# Antibody replacements against the anti-sigma-B factor antagonist

The antibody Fv covered a mixed surface on the anti-sigma-B factor antagonist of Staphylococcus aureus. Helices supplied hydrophobic patches, with glutamates on one flank and arginines on another, while the adjoining loops presented tyrosines. All structures and changes in binding described here were computed, not measured.

Target: MNLNIETTTQDKFYEVKVGGELDVYTVPELEEVLTPMRQDGTRDIYVNLENVSYMDSTGLGLFVGTLKALNQNDKELYILGVSDRIGRLFEITGLKDLMHVNEGTEVE

Starting Fv: VH: EVQLVESGGGLVKPGGSLRLSCAASGFDIDFNNMHWVRQTPEKRLEWVATIRSDEGDTYFPDSVKGRFTISRDNAKNSLYLQMNSLRAEDTAVYYCARIAFGYEDYGLVPQEVWGQGTTVTVSS VL: DIVMTQTPLSLSVTPGQPASISCKSSQRPPPKTRYQFLNWYLQKPGQSPQLLIYYASEPASGVPDRFSGSGSGTDFTLKISRVEAEDVGVYYCMQFLPHLFTFGGGTKVEIK

Modelled complex:
């Protein structure tokens, strides 16, 4: 099953809504979307995971890489709409200390 | 150090059962897709099972579907393959494997790990 | 069912000479990204398979420059520019799709 990826460019940030499953097969699709955004140095990125039904360590790895690229330009990564299960992945790995992870979907 | 170690192989008669184990160290199996791949005496490699990260969805090729099950025990950081109704063609070296990607400055980087394998022989 | 056909089945190579291995898929998976979901593995004698090339052309960590992969769609090639004694073993291609992993039949590489 494909990822469903919807992007919106706002004045100060990118919004990326993701639906489906994030694993070794699908992560390359999201990586192609995120790469130009994280490299251009202009905006924070908000990734909405509310419609993501599955994520494993491959998905976490992509967000770590995205965060590192954003931080080189003093920009931030926000992860929104995490389920309890996905939120636990961020918590157990310690990634909640490194990036903004929220269960809600509101842009801050 | 990331490592996978298989055990539980042996000699079994057709129609019998065997449970293989794979102990993981250096990473948590419940955050990864985990796989079993077997190598026949003819040196063919065949994928035989996948279990997804902690959601527990499992996948099998038709050749073993209904006879094999895959599971994990997060407390022991271990992966299991239960093989039932064994046949001579199931004779193989069984590897467990992690197939995943991490991320480094230059993009997606594979984090693939294979165990050393355990031998299963199905013979009268 | 997908069938992955490797040729040749075996190679006997003088050290320092090149080698080339072909892998052909019976089906072309629909392209979703620029990535080709085809990996190459080497299994050295007495060892488990180890990843050499991922996404058809990307070298895995620590893989020497003499290994290169190319191809797209259904036709893929692994090249070894100069075969060394440590390169002996069986080479496999593997195509992956969601919930389906298919290996080629293997190519045995020996030193002449």
């Amino acid at each position: 099953m494909n990822l469903n990826i919807e992007t919106t460019t706002q004045d100060k940030f990118y919004e990326v809504k993701v639906g489906g499953e994030l694993d070794v097969y699908t992560v390359p699709e999201l990586e192609e979307v995120l790469t130009p955004m994280r490299q251009d140095g202009t905006r924070d990125i908000y990734v909405n995971l509310e419609n993501v039904s599955y994520m494993d360590s491959t998905g976490l790895g992509l967000f770590v890489g995205t965060l590192k690229a954003l931080n080189q330009n003093d920009k931030e990564l926000y992860i929104l709409g995490v389920s309890d299960r996905i939120g636990r992945l961020f918590e157990i790995t310690g990634l909640k200390d490194l990036m903004h992870v929220n269960e809600g979907t509101e842009v801050e | 150090e990331v490592q996978l170690v298989e055990s539980g192989g042996g000699l079994v008669k057709p129609g019998g059962s065997l449970r293989l184990s794979c102990a993981a160290s250096g990473f948590d199996i419940d955050f990864n897709n985990m796989h079993w791949v077997r190598q026949t005496p003819e040196k063919r490699l065949e994928w035989v099972a996948t279990i997804r990260s902690d959601e527990g969805d499992t996948y099998f090729p038709d050749s073993v579907k209904g006879r094999f099950t895959i599971s994990r025990d997060n407390a022991k950081n271990s992966l299991y393959l239960q093989m039932n109704s064994l046949r001579a063609e199931d004779t193989a070296v069984y590897y467990c494997a992690r197939i995943a990607f991490g991320y480094e400055d230059y993009g997606l980087v594979p984090q693939e790990v294979w165990g050393q394998g355990t031998t299963v022989t199905v013979s009268s | 069912d997908i069938v992955m056909t490797q040729t040749p089945l075996s190679l006997s190579v003088t050290p320092g000479q090149p080698a080339s291995i072909s892998c052909k898929s019976s089906q072309r998976p629909p392209p979703k990204t620029r990535y080709q979901f085809l990996n190459w593995y080497l299994q050295k004698p007495g060892q488990s398979p180890q990843l050499l090339i991922y996404y058809a052309s990307e070298p895995a960590s620590g893989v020497p420059d003499r290994f290169s992969g190319s191809g797209s769609g259904t036709d893929f090639t692994l090249k070894i520019s100069r075969v060394e004694a440590e390169d002996v073993g069986v080479y496999y291609c593997m195509q992956f799709l969601p919930h389906l992993f298919t290996f080629g039949g293997g190519t045995k590489v020996e030193i002449k």

Numbering runs sequentially along each chain, not by an antibody scheme. Each trial modified the incumbent, the best design up to that point, and was compared with it.

## Trial 1: heavy-chain N33->I

In CDR-H1, N33 hydrogen-bonded to target Y54 and D56. With isoleucine, predicted binding was unchanged, and the incumbent stayed. The nonpolar side chain only grazed those residues, suggesting that the hydrogen bonds had offered little net benefit.

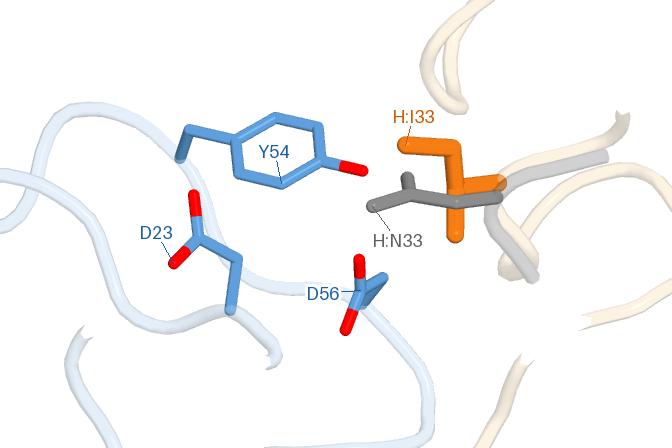
Heavy-chain N33->I is shown with the old side chain gray, the new one orange, and target D23, Y54 and D56 blue. In every panel, a dashed line is a polar contact in that particular model; the description keeps to bonds found in a majority of the models.

## Trial 2: heavy-chain F31->V + light-chain F96->H

F31 in CDR-H1 lay against target L89 and I92 and bonded through its backbone to S57; F96 in CDR-L3 rested on target Y25. The pair ranked slightly better and was kept.

V31 retained the hydrophobic contacts and the backbone-to-backbone bond, while H96 added a hydrogen bond to target Y25. A polar ring may have suited that tyrosine, but neither replacement was tested alone.

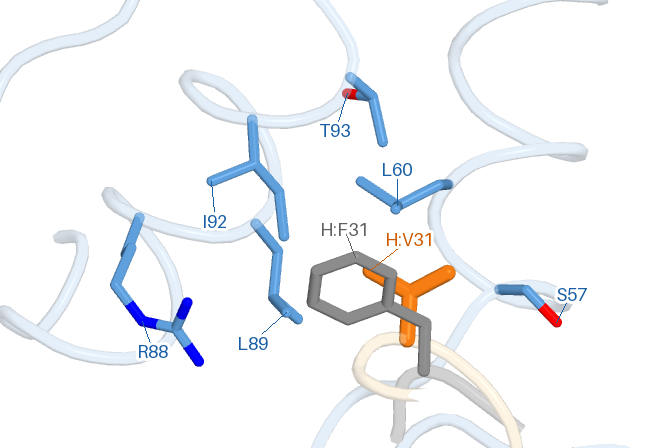
Heavy-chain F31->V is shown with target S57, L89 and I92.

## Trial 3: light-chain K32->S + P59->R

K32 in CDR-L1 brushed target N2 and E29, and P59 in CDR-L2 had no lasting contact. The variant ranked about the same and was dropped. S32 grazed target M1 and R59 found no partner, so both sites were probably peripheral.

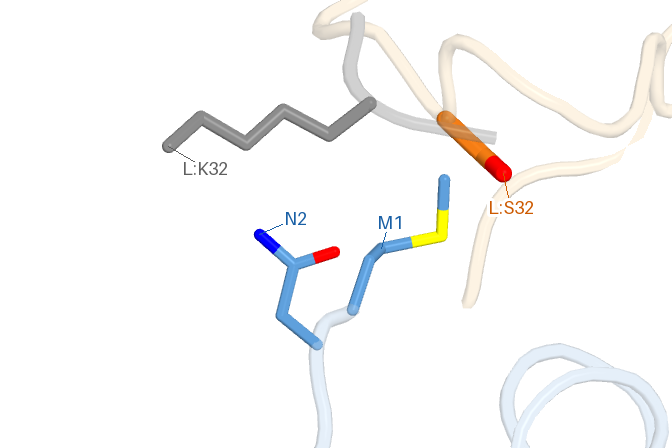
Light-chain K32->S appears with target M1 and N2.

## Trial 4: heavy-chain D30->E + L108->F + light-chain T33->A + L97->S

Heavy-chain D30 (CDR-H1) formed a salt bridge with target R88, and L108 (CDR-H3) touched target E31, G61 and L62. Light-chain T33 (CDR-L1) skimmed target E29, while the L97 backbone (CDR-L3) bonded to target Y25. The set was predicted to strengthen binding and was carried forward.

E30 kept the bridge and reached target I92, and F108 added target V27 and T58. S97 preserved the backbone bond; A33 made no stable contact. Broader packing by the larger heavy-chain residues was a plausible cause, although no replacement was isolated.

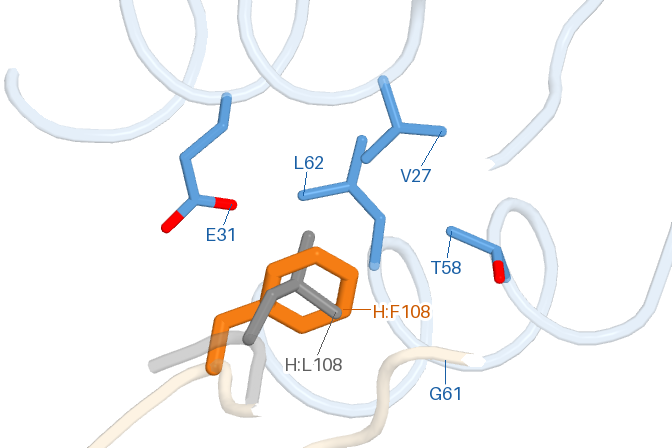
Heavy-chain L108->F is drawn with target V27, E31, T58, G61 and L62.

## Trial 5: heavy-chain R52->A

R52 in CDR-H2 formed a salt bridge with target E21 and lay against target Y54. Alanine ranked worse and was discarded. Its methyl group scarcely reached the tyrosine, and losing both charge pairing and packing probably explained the decline.

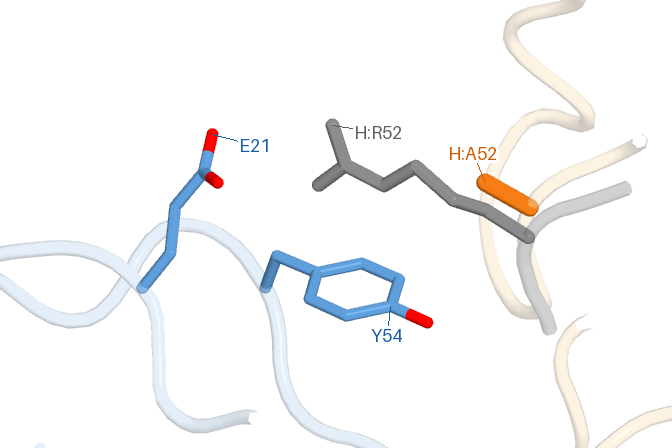
Heavy-chain R52->A is shown with target E21 and Y54.

## Trial 6: heavy-chain A100->D

A100 in CDR-H3 lightly touched target S57 and T58. Aspartate left predicted binding unchanged and was not kept. It placed a negative charge near target D56, normally unfavorable, and the contacts did not explain why this was tolerated.

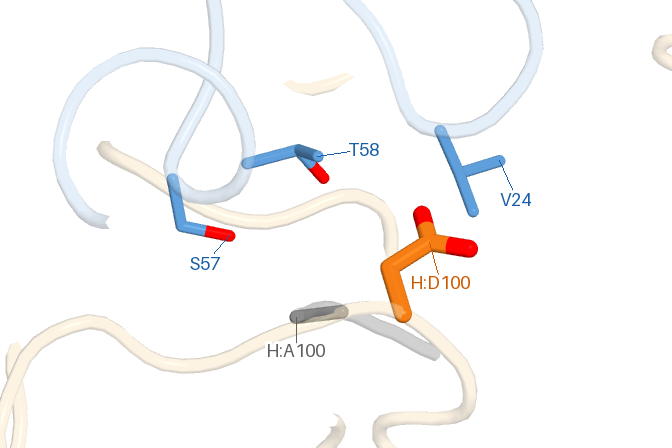
Heavy-chain A100->D appears with target V24, S57 and T58.

## Trial 7: light-chain F101->I

F101 in CDR-L3 made only glancing contact with target Y25. Isoleucine ranked level with the incumbent, which stayed. The smaller residue had no persistent contact, suggesting that the ring had contributed little.

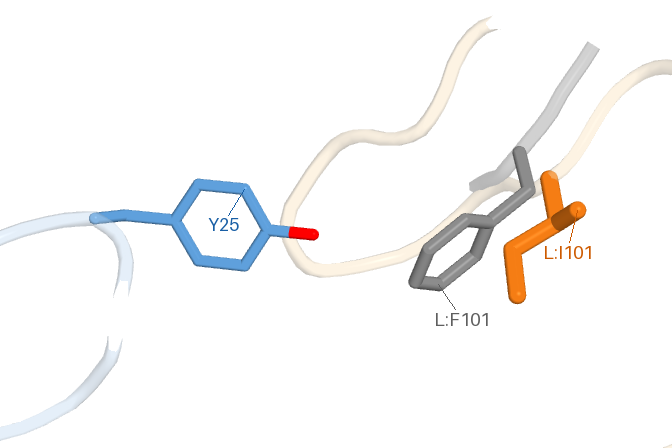
Light-chain F101->I is drawn with target Y25.

## Trial 8: heavy-chain N33->P

N33 in CDR-H1 still hydrogen-bonded to target Y54 and D56. With proline, predicted binding was improved, and the variant became the incumbent.

P33 gave up those bonds and rested against target D56. Since isoleucine had brought no gain, simply removing the polar group was an unlikely explanation. Proline restricts the backbone and may have steadied the loop in a suitable shape.

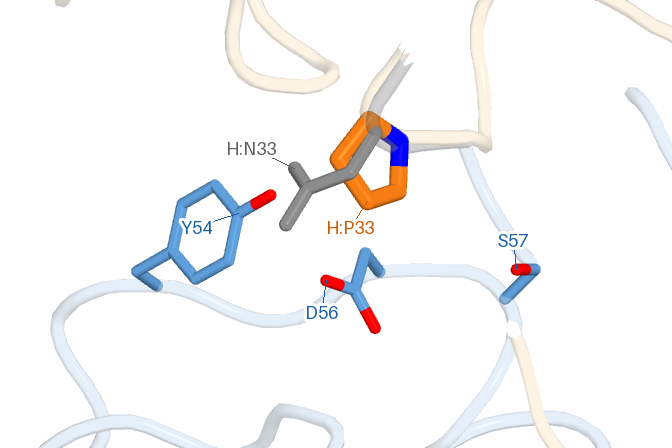
Heavy-chain N33->P is shown with target Y54, D56 and S57.

## Trial 9: heavy-chain S53->M + light-chain R34->H + H96->W

Heavy-chain S53 (CDR-H2) hydrogen-bonded to target Y54. Light-chain R34 (CDR-L1) paired with target E32, and H96 (CDR-L3) bonded to target Y25. Predicted binding was unchanged, so the set was dropped.

M53 lay against target Y54, D56 and L89, W96 met target V24, and H34 lost the salt bridge. New packing may have offset the lost polar interactions.

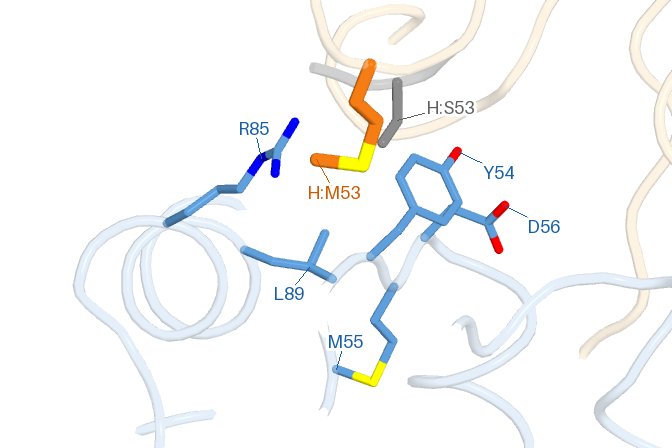
Heavy-chain S53->M appears with target Y54, D56 and L89.

## Trial 10: heavy-chain Y103->E

Y103 in CDR-H3 rested on target G65 and K68. Glutamate ranked slightly better and was adopted. It kept both contacts and added target V64. Its charge may have suited the nearby lysine, although no salt bridge appeared.

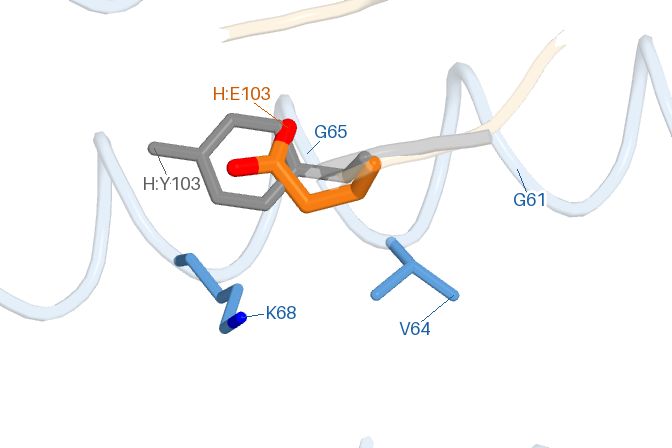
Heavy-chain Y103->E is drawn with target V64, G65 and K68.

## Trial 11: light-chain P30->F

P30 in CDR-L1 had no regular partner on the target. Phenylalanine made no appreciable difference to predicted binding and was set aside. Even this large ring merely brushed target Y25, probably burying too little surface to matter.

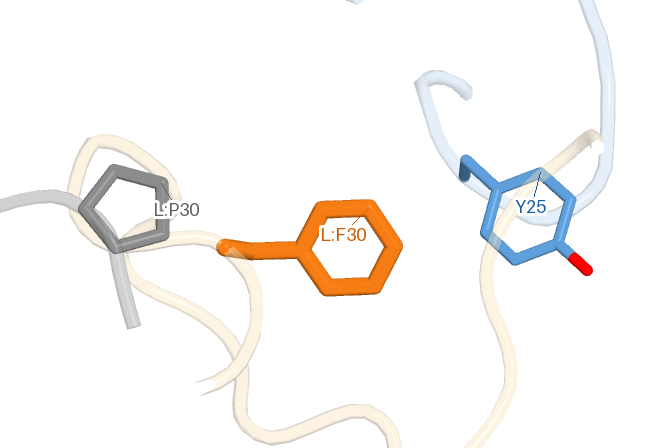
Light-chain P30->F is shown with target Y25, the old binder overlaid on the new pose.

## Trial 12: light-chain K32->S

In this incumbent, K32 in CDR-L1 made no sustained target contact. Serine alone ranked about the same and was not retained. It just reached target N2, again consistent with a peripheral position.

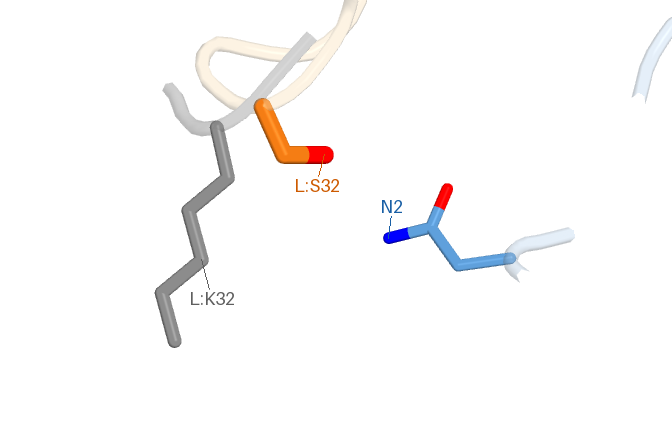
Light-chain K32->S appears with target N2.

## Trial 13: light-chain F101->V

F101 in CDR-L3 still skimmed target Y25. Predicted binding was unchanged with valine, and the incumbent stood. Like isoleucine, valine lost the contact, supporting the inference that it was dispensable.

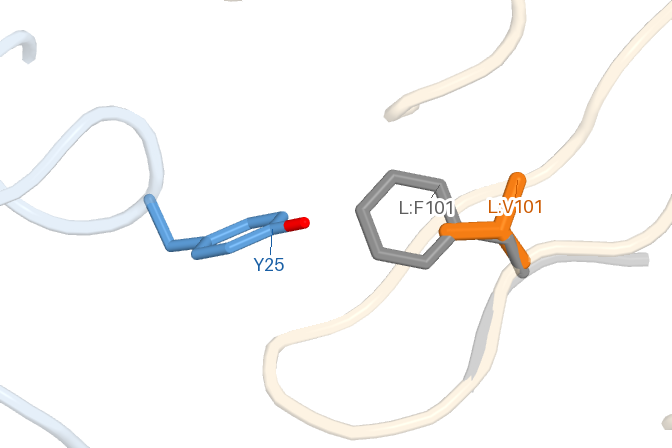
Light-chain F101->V is drawn with target Y25.

## Trial 14: heavy-chain E30->D + R52->K + D54->Y

E30 in CDR-H1 and R52 and D54 in CDR-H2 formed salt bridges with target R88, E21 and R85, respectively. The combination ranked far worse and was rejected.

K52 preserved its bridge, but the shorter D30 lost its own. Heavy-chain Y54 lay against target R85 and L89 with no charge to offer. Losing both bridges to the target's arginines was a likely cause, though the replacements could not be judged separately.

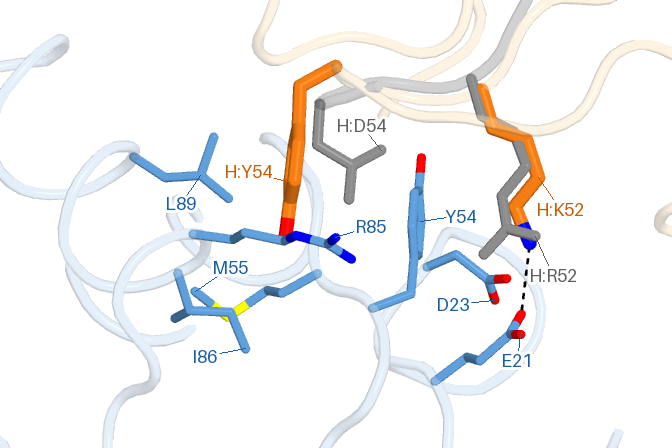
Heavy-chain D54->Y + R52->K is shown with target E21, Y54, R85 and L89.

## Trial 15: light-chain F37->L

F37 in CDR-L1 sat against target Y25. Leucine was predicted to weaken binding, so phenylalanine stayed. L37 still touched the tyrosine, while nearby light-chain Y35 lost its hydrogen bond to target E32 and gained contacts with target E29. Ring-to-ring packing may have fitted better, but the contacts alone did not settle this.

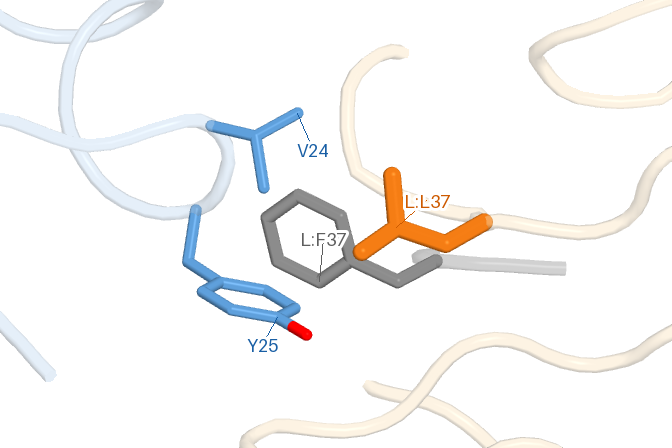
Light-chain F37->L appears with target V24 and Y25.

## Trial 16: heavy-chain D28->Y + E103->Y + light-chain Y35->K

Heavy-chain D28 (CDR-H1) touched target I92, and E103 (CDR-H3) touched target V64, G65 and K68. Light-chain Y35 (CDR-L1) hydrogen-bonded to target E32 and the P28 backbone. Predicted binding was slightly improved, and all three replacements were kept.

The pose shifted. Restored Y103 now lay against target V27, E31, T58, G61 and L62 and hydrogen-bonded to E31, occupying the patch that heavy-chain F108 had covered. Y28 only grazed target I92, and K35 touched target P28 without the former bonds. The new setting might explain why tyrosine was acceptable after glutamate had edged it out, but its own contribution remained unknown.

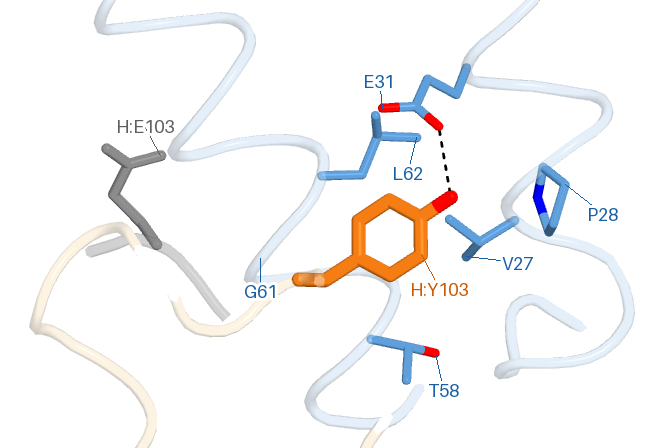
Heavy-chain E103->Y is drawn with target V27, E31, T58, G61 and L62, the old binder overlaid on the new pose.

## Trial 17: heavy-chain D54->Q

D54 in CDR-H2 now touched target Y54 and R85 without a salt bridge. Glutamine ranked about the same and was not adopted. It kept both contacts and bonded to the target M55 backbone, while heavy-chain E55 paired with target R85. In this pose, the charge on D54 appeared unnecessary.

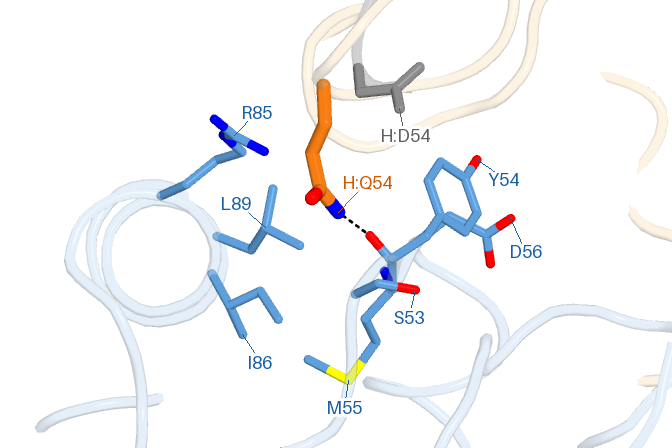
Heavy-chain D54->Q is shown with target Y54, M55 and R85.

## Trial 18: heavy-chain R52->H + F101->K + V109->S + light-chain P98->I

Heavy-chain R52 (CDR-H2) paired with target E21; in CDR-H3, F101 rested on target V24 and V109 brushed target S57. Light-chain P98 (CDR-L3) lay against target Y25. Predicted binding was greatly reduced, and the incumbent stayed.

H52 still touched target Y54 but lost the salt bridge. K101 met target V24 and T58 and bonded to S57, S109 lost contact, and I98 touched target M1 and Y25. The missing bridge echoed R52->A, and placing lysine against a hydrophobic residue may have added a cost, but neither cause was isolated.

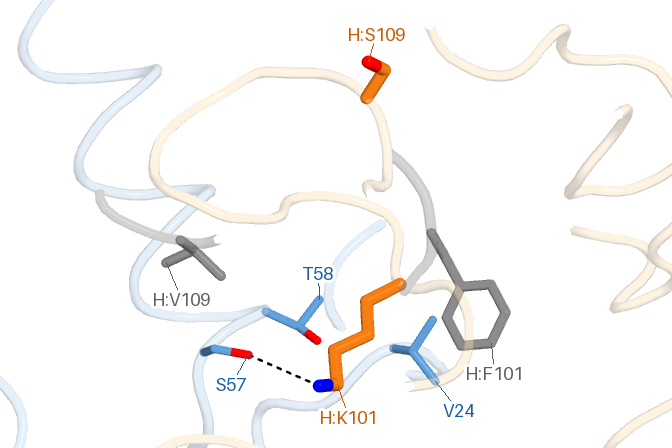
Heavy-chain F101->K + V109->S appears with target V24, S57 and T58.

## The resulting design

The incumbent from trial 16 was the overall best. It ranked far better than the start, with a confidently predicted interface. It carried heavy-chain D28->Y + D30->E + F31->V + N33->P + L108->F and light-chain T33->A + Y35->K + F96->H + L97->S.

Final Fv: VH: EVQLVESGGGLVKPGGSLRLSCAASGFYIEVNPMHWVRQTPEKRLEWVATIRSDEGDTYFPDSVKGRFTISRDNAKNSLYLQMNSLRAEDTAVYYCARIAFGYEDYGFVPQEVWGQGTTVTVSS VL: DIVMTQTPLSLSVTPGQPASISCKSSQRPPPKARKQFLNWYLQKPGQSPQLLIYYASEPASGVPDRFSGSGSGTDFTLKISRVEAEDVGVYYCMQHSPHLFTFGGGTKVEIK

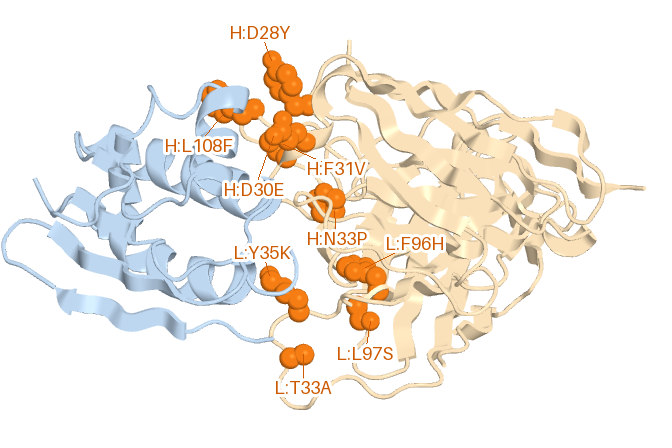
The whole complex is shown with the target pale blue, the binder pale orange, and side chains that differ from the start as orange spheres.

## What this target wanted from a binder

The predictions favored complementary charges with enough reach: heavy-chain R52 against target E21, and heavy-chain E30 against target R88. The arginine was supported by a single replacement, the glutamate only by combined ones.

Near target D56 and S57, they favored proline at heavy-chain 33, with hydrophobic V31 nearby covering target L89 and I92. Heavy-chain aromatics spread over the neighboring surface: F101 on target V24, Y103 around target G61 and L62, and Y106 and F108 on target V64. Target Y25 was surrounded by light-chain F37, H96, S97 and P98, combining packing with hydrogen bonds, and an aromatic ring was preferred to leucine at light-chain 37.

The predictions argued against removing the positive charge at heavy-chain 52 or the ring at light-chain 37. More tentatively, they disfavored losing the bridges to target R85 and R88 together, or putting lysine at heavy-chain 101. The replacements tried at peripheral light-chain positions 30, 32, 59 and 101 offered no predicted gain.